Biochemist: A site on ribosomal protein eL31 from Aeropyrum pernix mixes acidic, basic and hydrophobic side chains. How can an antibody Fv cover the greasy parts without burying unpaired charges?

The target sequence: MPSEGTWVYVVNLRRVYWGRRTRRAIRAVRMVREFVRRHTKADEVVIDNELNNYIWSRSREKPPARVKIIVSIREEEPEEGGERIRKAVVRLAGRKLRPGRYKG

The starting Fv, numbered sequentially along each chain: VH: QVQLQQSGPRLVRPSQTLSLTCAISGDSVSSNSAAWSWIRQSPSRGLEWLGRTYYRSDWYNDYAVSVKSRITVNPDTSRNQFTLQLNSVTPEDTALYYCARHDFDSLGYYFDYWGQGTLVTVSS VL: QSALTQPASVSGSPGQSITISCTGTSSDVGGWNYVSWYQQHPDKAPKVLLYEVSNRPSGVSSRFSGSKSGNTASLTISGLQAEDQADYHCSSYTSDSTYVFGGGTKLTVL

Structure prediction before any mutation:
Amino acid sequence: MPSEGTWVYVVNLRRVYWGRRTRRAIRAVRMVREFVRRHTKADEVVIDNELNNYIWSRSREKPPARVKIIVSIREEEPEEGGERIRKAVVRLAGRKLRPGRYKG
Amino acid sequence: QVQLQQSGPRLVRPSQTLSLTCAISGDSVSSNSAAWSWIRQSPSRGLEWLGRTYYRSDWYNDYAVSVKSRITVNPDTSRNQFTLQLNSVTPEDTALYYCARHDFDSLGYYFDYWGQGTLVTVSS
Amino acid sequence: QSALTQPASVSGSPGQSITISCTGTSSDVGGWNYVSWYQQHPDKAPKVLLYEVSNRPSGVSSRFSGSKSGNTASLTISGLQAEDQADYHCSSYTSDSTYVFGGGTKLTVL
Repeated sequence: MPSEGTWVYVVNLRRVYWGRRTRRAIRAVRMVREFVRRHTKADEVVIDNELNNYIWSRSREKPPARVKIIVSIREEEPEEGGERIRKAVVRLAGRKLRPGRYKG
Repeated sequence: QVQLQQSGPRLVRPSQTLSLTCAISGDSVSSNSAAWSWIRQSPSRGLEWLGRTYYRSDWYNDYAVSVKSRITVNPDTSRNQFTLQLNSVTPEDTALYYCARHDFDSLGYYFDYWGQGTLVTVSS
Repeated sequence: QSALTQPASVSGSPGQSITISCTGTSSDVGGWNYVSWYQQHPDKAPKVLLYEVSNRPSGVSSRFSGSKSGNTASLTISGLQAEDQADYHCSSYTSDSTYVFGGGTKLTVL
């Protein structure tokens, strides 16, 4: 798998409804972060404000059951030197994008 | 083909509200795939992103810190347009104002369609 | 938020390669993959040349390429042509969910 690129995923969030109602949206964002970390091997995952807004859009107790995301992966030095890290930036995908690998 | 057509007054007095309109054809202001921005350009500051509006189950806005206390960007779905309102203007708000579209279905954050530009002068 | 720093001007002769730098901070250029470059001819709206650091939209010449190292992004134009004479702007997404632009670079083709 290339070390960099762009991917579109659909993340199943239905498990957040099995837990406490007041923390469902917080857990949904955490599930997205962990999904991305697992599927891309990212060291750092940054969630875009638009995606966060979408997950919270109805209430903290009613996140969407599924969310389509765009994940952009780059390897970078995080600051003054140091080892390279694999950084994932995650945003909400448009309705027409199909899951899969897209060019970076 | 998406087109953005701007309108609004070109002269505004200090302390008044600058109001501009951007009419959209070839797309919908309520599209789940787009965000609608205002950007201005002046010789002293170059290009400056001001803010946006977009629809995701509800309407949302993001605004630049420098104007956040004075700016409102509103959609008008019945006319398929969006507006800029910038309150309490000063001569430093004199600039060429653009509206622009950001396509969320694209793979990057960039502005693919721009309006024609409206030069607004703030002067007593 | 810090403005992105670009050289005010750069020049080159036809056929040469030139590079324009764009320096930000870890909160924008260094922290995100969303650096874009725009070309602007006089009296025209900006036109995107590159997005996501190095990707070219359809219709943009392969003479335009981009890269990023640390907090600095670079636009390289190879095989300079007279029509490349224009203003060039970089932009970046920020940690505050906003956008910032560089001050712009005027390219003169000698």

Structural biologist: All structures and binding effects here are computed, with no experimental test behind them.

Biochemist: We begin with heavy-chain R56→F and light-chain G31→E/E52→Q/V53→F. What happens?

Structural biologist: R56 pairs with target E50 and lies against L92. G31 grazes target K87, E52 grazes target T6 and S72, and V53 has no steady partner. Predicted affinity is lower, with no reliable pose to explain why.

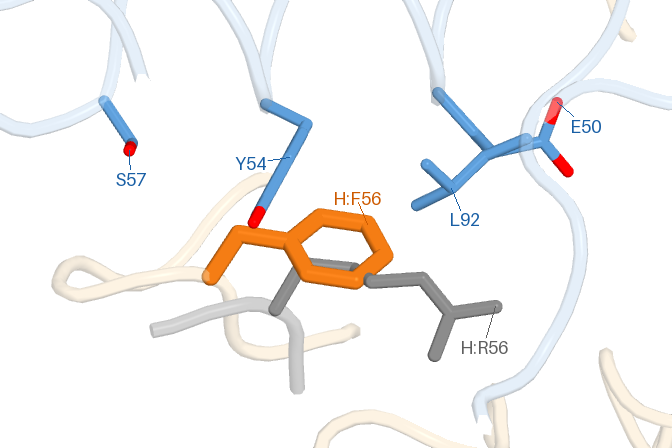
Heavy-chain R56→F, old side chain gray and new orange, with target E50, Y54, S57 and L92 in blue. Each close-up shows one of several predicted models, with close polar atoms joined by dashes; the text follows the consensus of the predictions, so the two can differ.

Biochemist: What about heavy-chain F104→Y/S106→Y/L107→E, in CDR-H3?

Structural biologist: F104 rests on target E50, and L107 on target Y102. S106 and L107 make backbone hydrogen bonds to target R91. This variant comes out behind in the prediction, and its placement is uncertain.

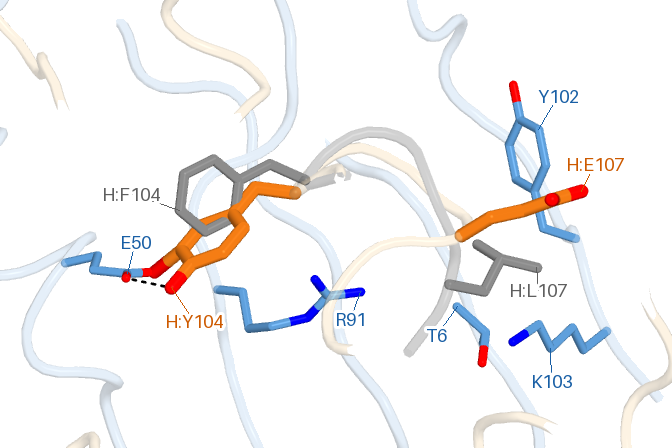
Heavy-chain F104→Y/L107→E with target E50, R91 and Y102.

Biochemist: And heavy-chain F104→Y/L107→E with light-chain W32→F?

Structural biologist: W32, in CDR-L1, covers target V46 and V89. The combination is expected to reduce affinity, again without a trustworthy pose.

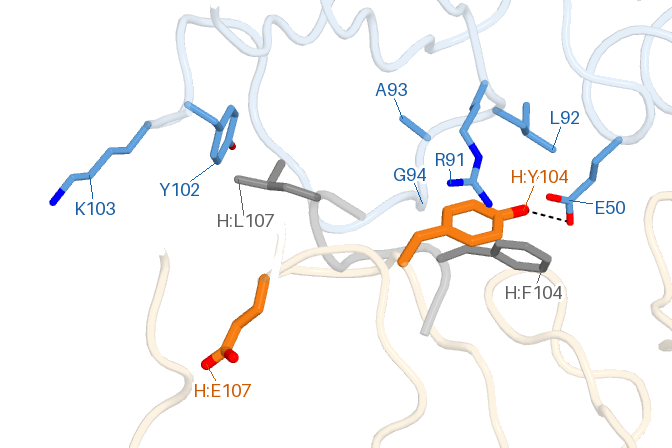
Heavy-chain F104→Y/L107→E with target E50, R91, Y102 and K103.

Biochemist: Suppose that heavy-chain pair accompanies light-chain G31→D instead?

Structural biologist: The glycine only brushes target K87. This is also expected to be a weaker binder than the start. Its contacts are unresolved, but the shared L107→E may put charge where the target prefers a hydrophobic group.

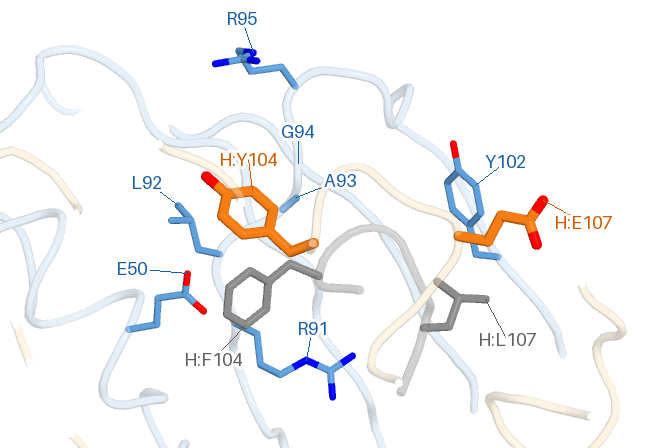
Heavy-chain F104→Y/L107→E with target E50, R91, R95 and Y102.

Biochemist: How about heavy-chain F104→Y/G108→W with light-chain W32→R/E52→W?

Structural biologist: G108 skims target R91 and E52 skims target T6 and S72, while F104 and W32 supply the packing already described. Predicted affinity falls. No dependable pose reveals the cause, and we keep the starting design.

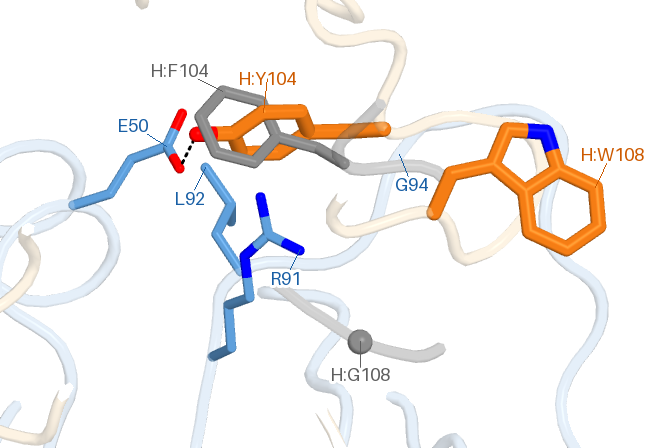
Heavy-chain F104→Y/G108→W with target E50, R91, L92 and G94.

Biochemist: The next round combines heavy-chain N32→D/F104→Y/L107→F with light-chain S95→Y/Y99→W.

Structural biologist: Only F104 and L107 have steady contacts beforehand, with target E50, R91 and Y102. The variant comes out ahead in the prediction, and all five mutations carry forward.

Heavy-chain F107 spreads across target T6, V8, I70, L97 and Y102, a largely hydrophobic patch that plausibly suits a ring better than a carboxylate. Heavy-chain Y104 hydrogen-bonds to target E50, and heavy-chain D32 pairs with target R95. Light-chain Y95 covers target V46, while light-chain W99 finds no partner. Some heavy-chain contacts with target N53 disappear. No mutation can take sole credit.

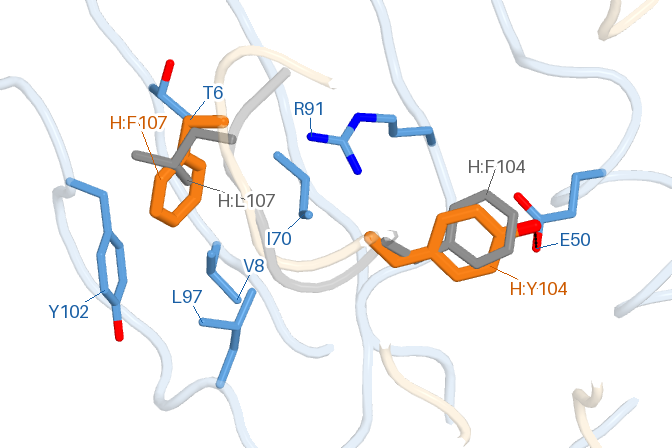
Heavy-chain L107→F/F104→Y with target T6, V8, E50, I70, L97 and Y102.

Biochemist: From there, what does heavy-chain S33→P with light-chain G31→D/V53→Y/D96→S do?

Structural biologist: V53 now leans on target R74, and the others make only glancing contacts. Predicted affinity is about the same, so none is kept. In a shifted pose, light-chain D31 hydrogen-bonds to target S72, but heavy-chain Y104 loses its bond to target E50. Gains and losses may cancel.

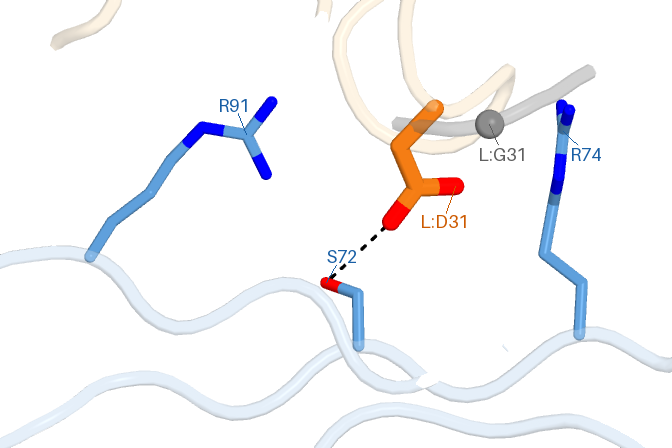
Light-chain G31→D with target S72, R74 and R91, the old binder overlaid on the new pose.

Biochemist: And heavy-chain D32→E/Y109→Q with light-chain G31→I/V53→D?

Structural biologist: D32 pairs with target R95, Y109 lies against target R91, and V53 against target R74; G31 makes little contact. Predicted affinity is far lower. Losing the ring beside R91 could matter, but with four mutations and no reliable pose, that is conjecture.

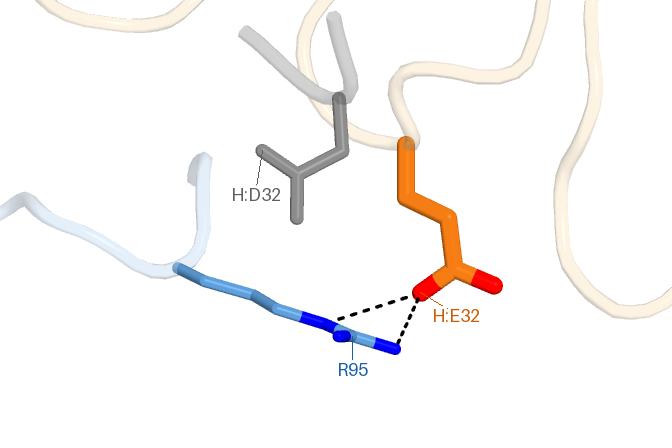
Heavy-chain D32→E with target R95.

Biochemist: What follows from light-chain N33→D/S36→L/E52→Y/D96→S?

Structural biologist: N33 and E52 both hydrogen-bond to target S72, and N33 also touches target R74 and V89. D96 grazes target N49, and S36 has no steady contact. The set is expected to enhance affinity and becomes the best design so far.

The pose shifts, and light-chain D33 forms a salt bridge with target R74. Light-chain Y52 hydrogen-bonds to target T6 and S72 and lies against K103. Charge pairing and a ring that can also hydrogen-bond are the likely reasons, since the other two mutations add no contacts.

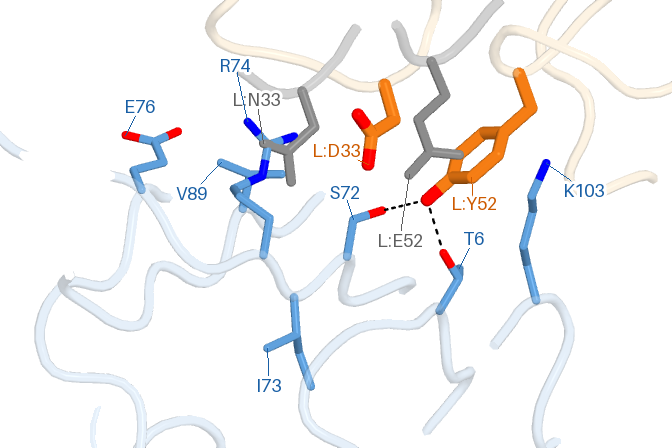
Light-chain N33→D/E52→Y with target T6, S72, R74 and K103.

Biochemist: Back in CDR-H3, what about heavy-chain H102→Q/Y109→W?

Structural biologist: H102 has no steady partner; Y109 hydrogen-bonds to target E50 and rests on R91. This is expected to be a stronger binder, and both mutations stay. W109 gives up that hydrogen bond but still meets target R91, where its broader ring may cover the arginine better. Heavy-chain R56 replaces heavy-chain R52 as the salt-bridge partner of target E50. Q102 makes no lasting contact, though it could act indirectly.

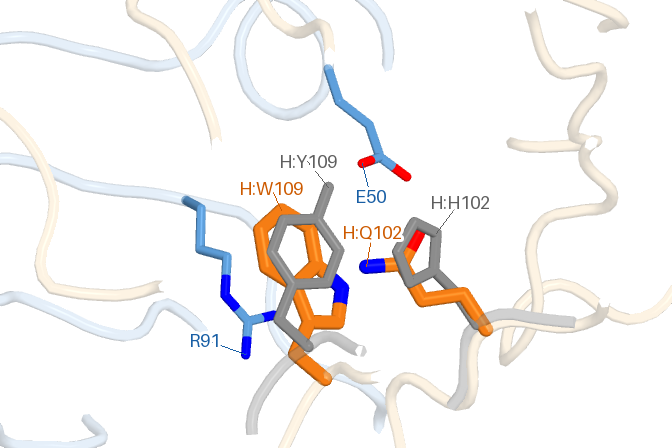
Heavy-chain Y109→W/H102→Q with target E50 and R91.

Biochemist: Then heavy-chain R56→Y/D58→K with light-chain L36→T?

Structural biologist: R56 pairs with target E50 and touches target Y54 and L92. D58 brushes target S57, and L36 has no partner. The prediction is essentially level, so nothing is adopted. Y56 preserves the packing and reaches target R95, K58 meets target S57, and heavy-chain R52 takes over the salt bridge, perhaps compensating for the missing arginine.

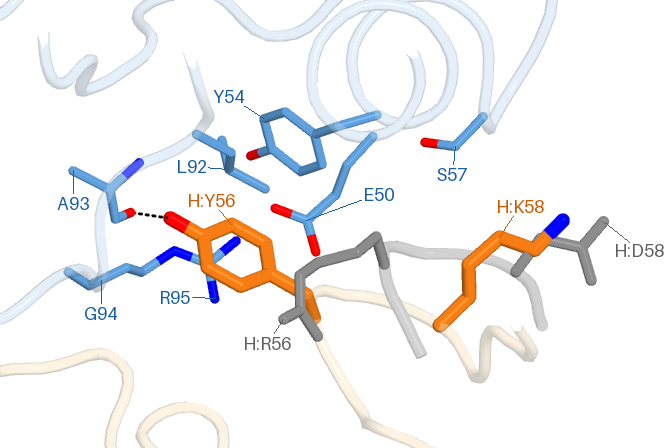
Heavy-chain R56→Y/D58→K with target E50, Y54, S57, L92 and R95.

Biochemist: What does heavy-chain S31→E do alone?

Structural biologist: This CDR-H1 serine has no steady contact. Predicted affinity hardly moves, and serine stays. The glutamate only grazes target K96, probably too loosely to matter.

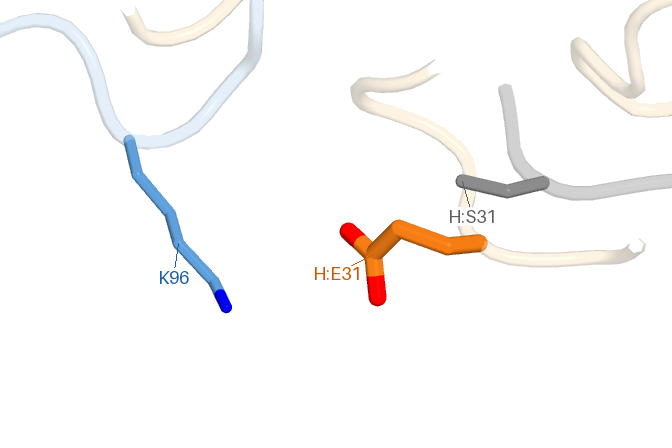
Heavy-chain S31→E with target K96.

Biochemist: And heavy-chain R101→K?

Structural biologist: R101 does not steadily engage the target. Lysine comes out slightly behind in the prediction and is dropped. It has no partner either, so direct contacts do not explain the difference.

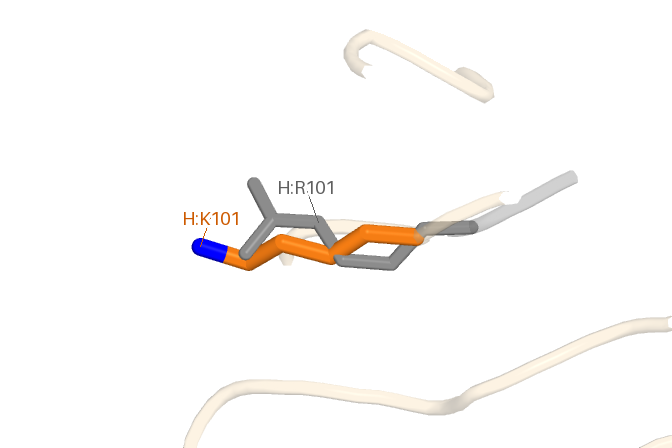
Heavy-chain R101→K, with no target residue near enough to draw.

Biochemist: What about heavy-chain D58→K/W109→Y with light-chain L36→T?

Structural biologist: W109 covers target R91, D58 skims target S57, and L36 remains unengaged. Predicted affinity is lower, although Y109 regains its hydrogen bond to target E50. The other two mutations appear in an earlier neutral combination, which suggests, without proving it, that the tryptophan matters.

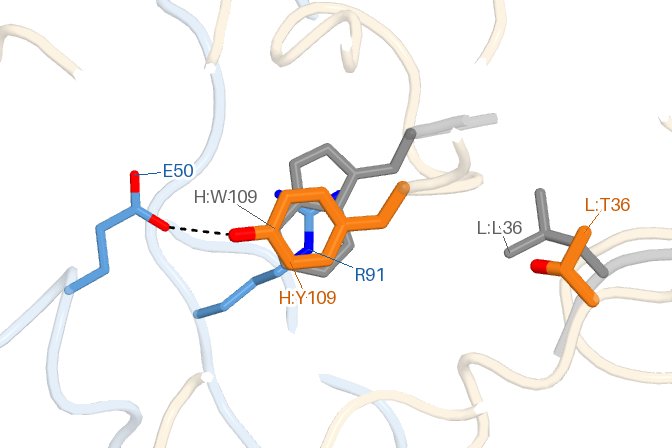
Heavy-chain W109→Y and light-chain L36→T with target E50 and R91.

Biochemist: And heavy-chain S31→E/D58→K together?

Structural biologist: S31 has no partner, and D58 just reaches target S57. Expected affinity is about unchanged, so neither is kept. E31 forms a salt bridge with target R95 and K58 settles against target S57, but the cost of shedding water may offset such contacts.

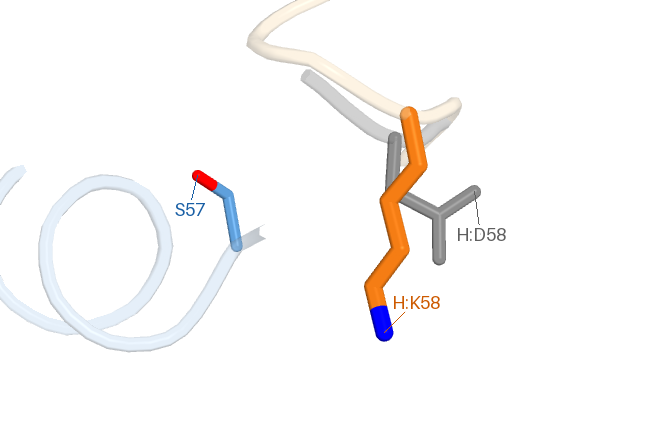
Heavy-chain D58→K with target S57.

Biochemist: Which design is best overall?

Structural biologist: The one carrying heavy-chain N32→D/H102→Q/F104→Y/L107→F/Y109→W and light-chain N33→D/S36→L/E52→Y/S95→Y/D96→S/Y99→W. Its predicted affinity is far higher than the start's, with moderate confidence in the modeled interface.

Its sequence: VH: QVQLQQSGPRLVRPSQTLSLTCAISGDSVSSDSAAWSWIRQSPSRGLEWLGRTYYRSDWYNDYAVSVKSRITVNPDTSRNQFTLQLNSVTPEDTALYYCARQDYDSFGWYFDYWGQGTLVTVSS VL: QSALTQPASVSGSPGQSITISCTGTSSDVGGWDYVLWYQQHPDKAPKVLLYYVSNRPSGVSSRFSGSKSGNTASLTISGLQAEDQADYHCSSYTYSSTWVFGGGTKLTVL

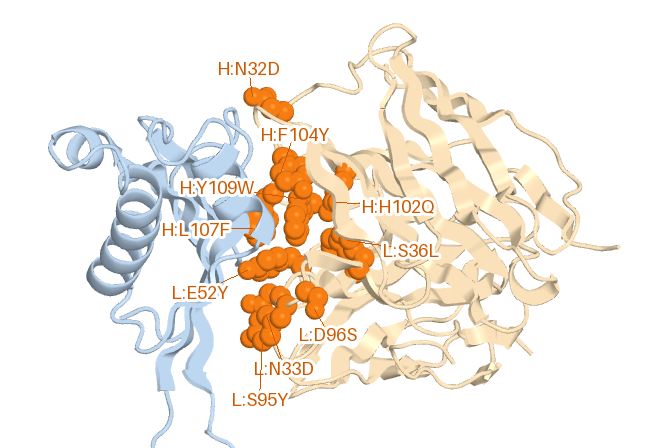
The final complex, with target pale blue, binder pale orange and side chains that differ from the start as orange spheres.

Biochemist: So what does this target want from a binder?

Structural biologist: The predictions favor an aromatic CDR-H3: heavy-chain F107 against target T6, I70 and Y102, heavy-chain W109 on target R91, and heavy-chain Y104 bonding to target E50. Light-chain rings extend the surface, with Y52 at target T6 and S72, Y95 at target V46 and V89, and W32 and Y93 at target D48. Aspartates at heavy-chain 32 and light-chain 33 pair with target R95 and R74, respectively.

They disfavor combinations that put glutamate at heavy-chain 107, shrink or remove the ring at heavy-chain 109, or replace light-chain W32, though none of those mutations appears alone. Another salt bridge at the edge does not necessarily raise predicted affinity.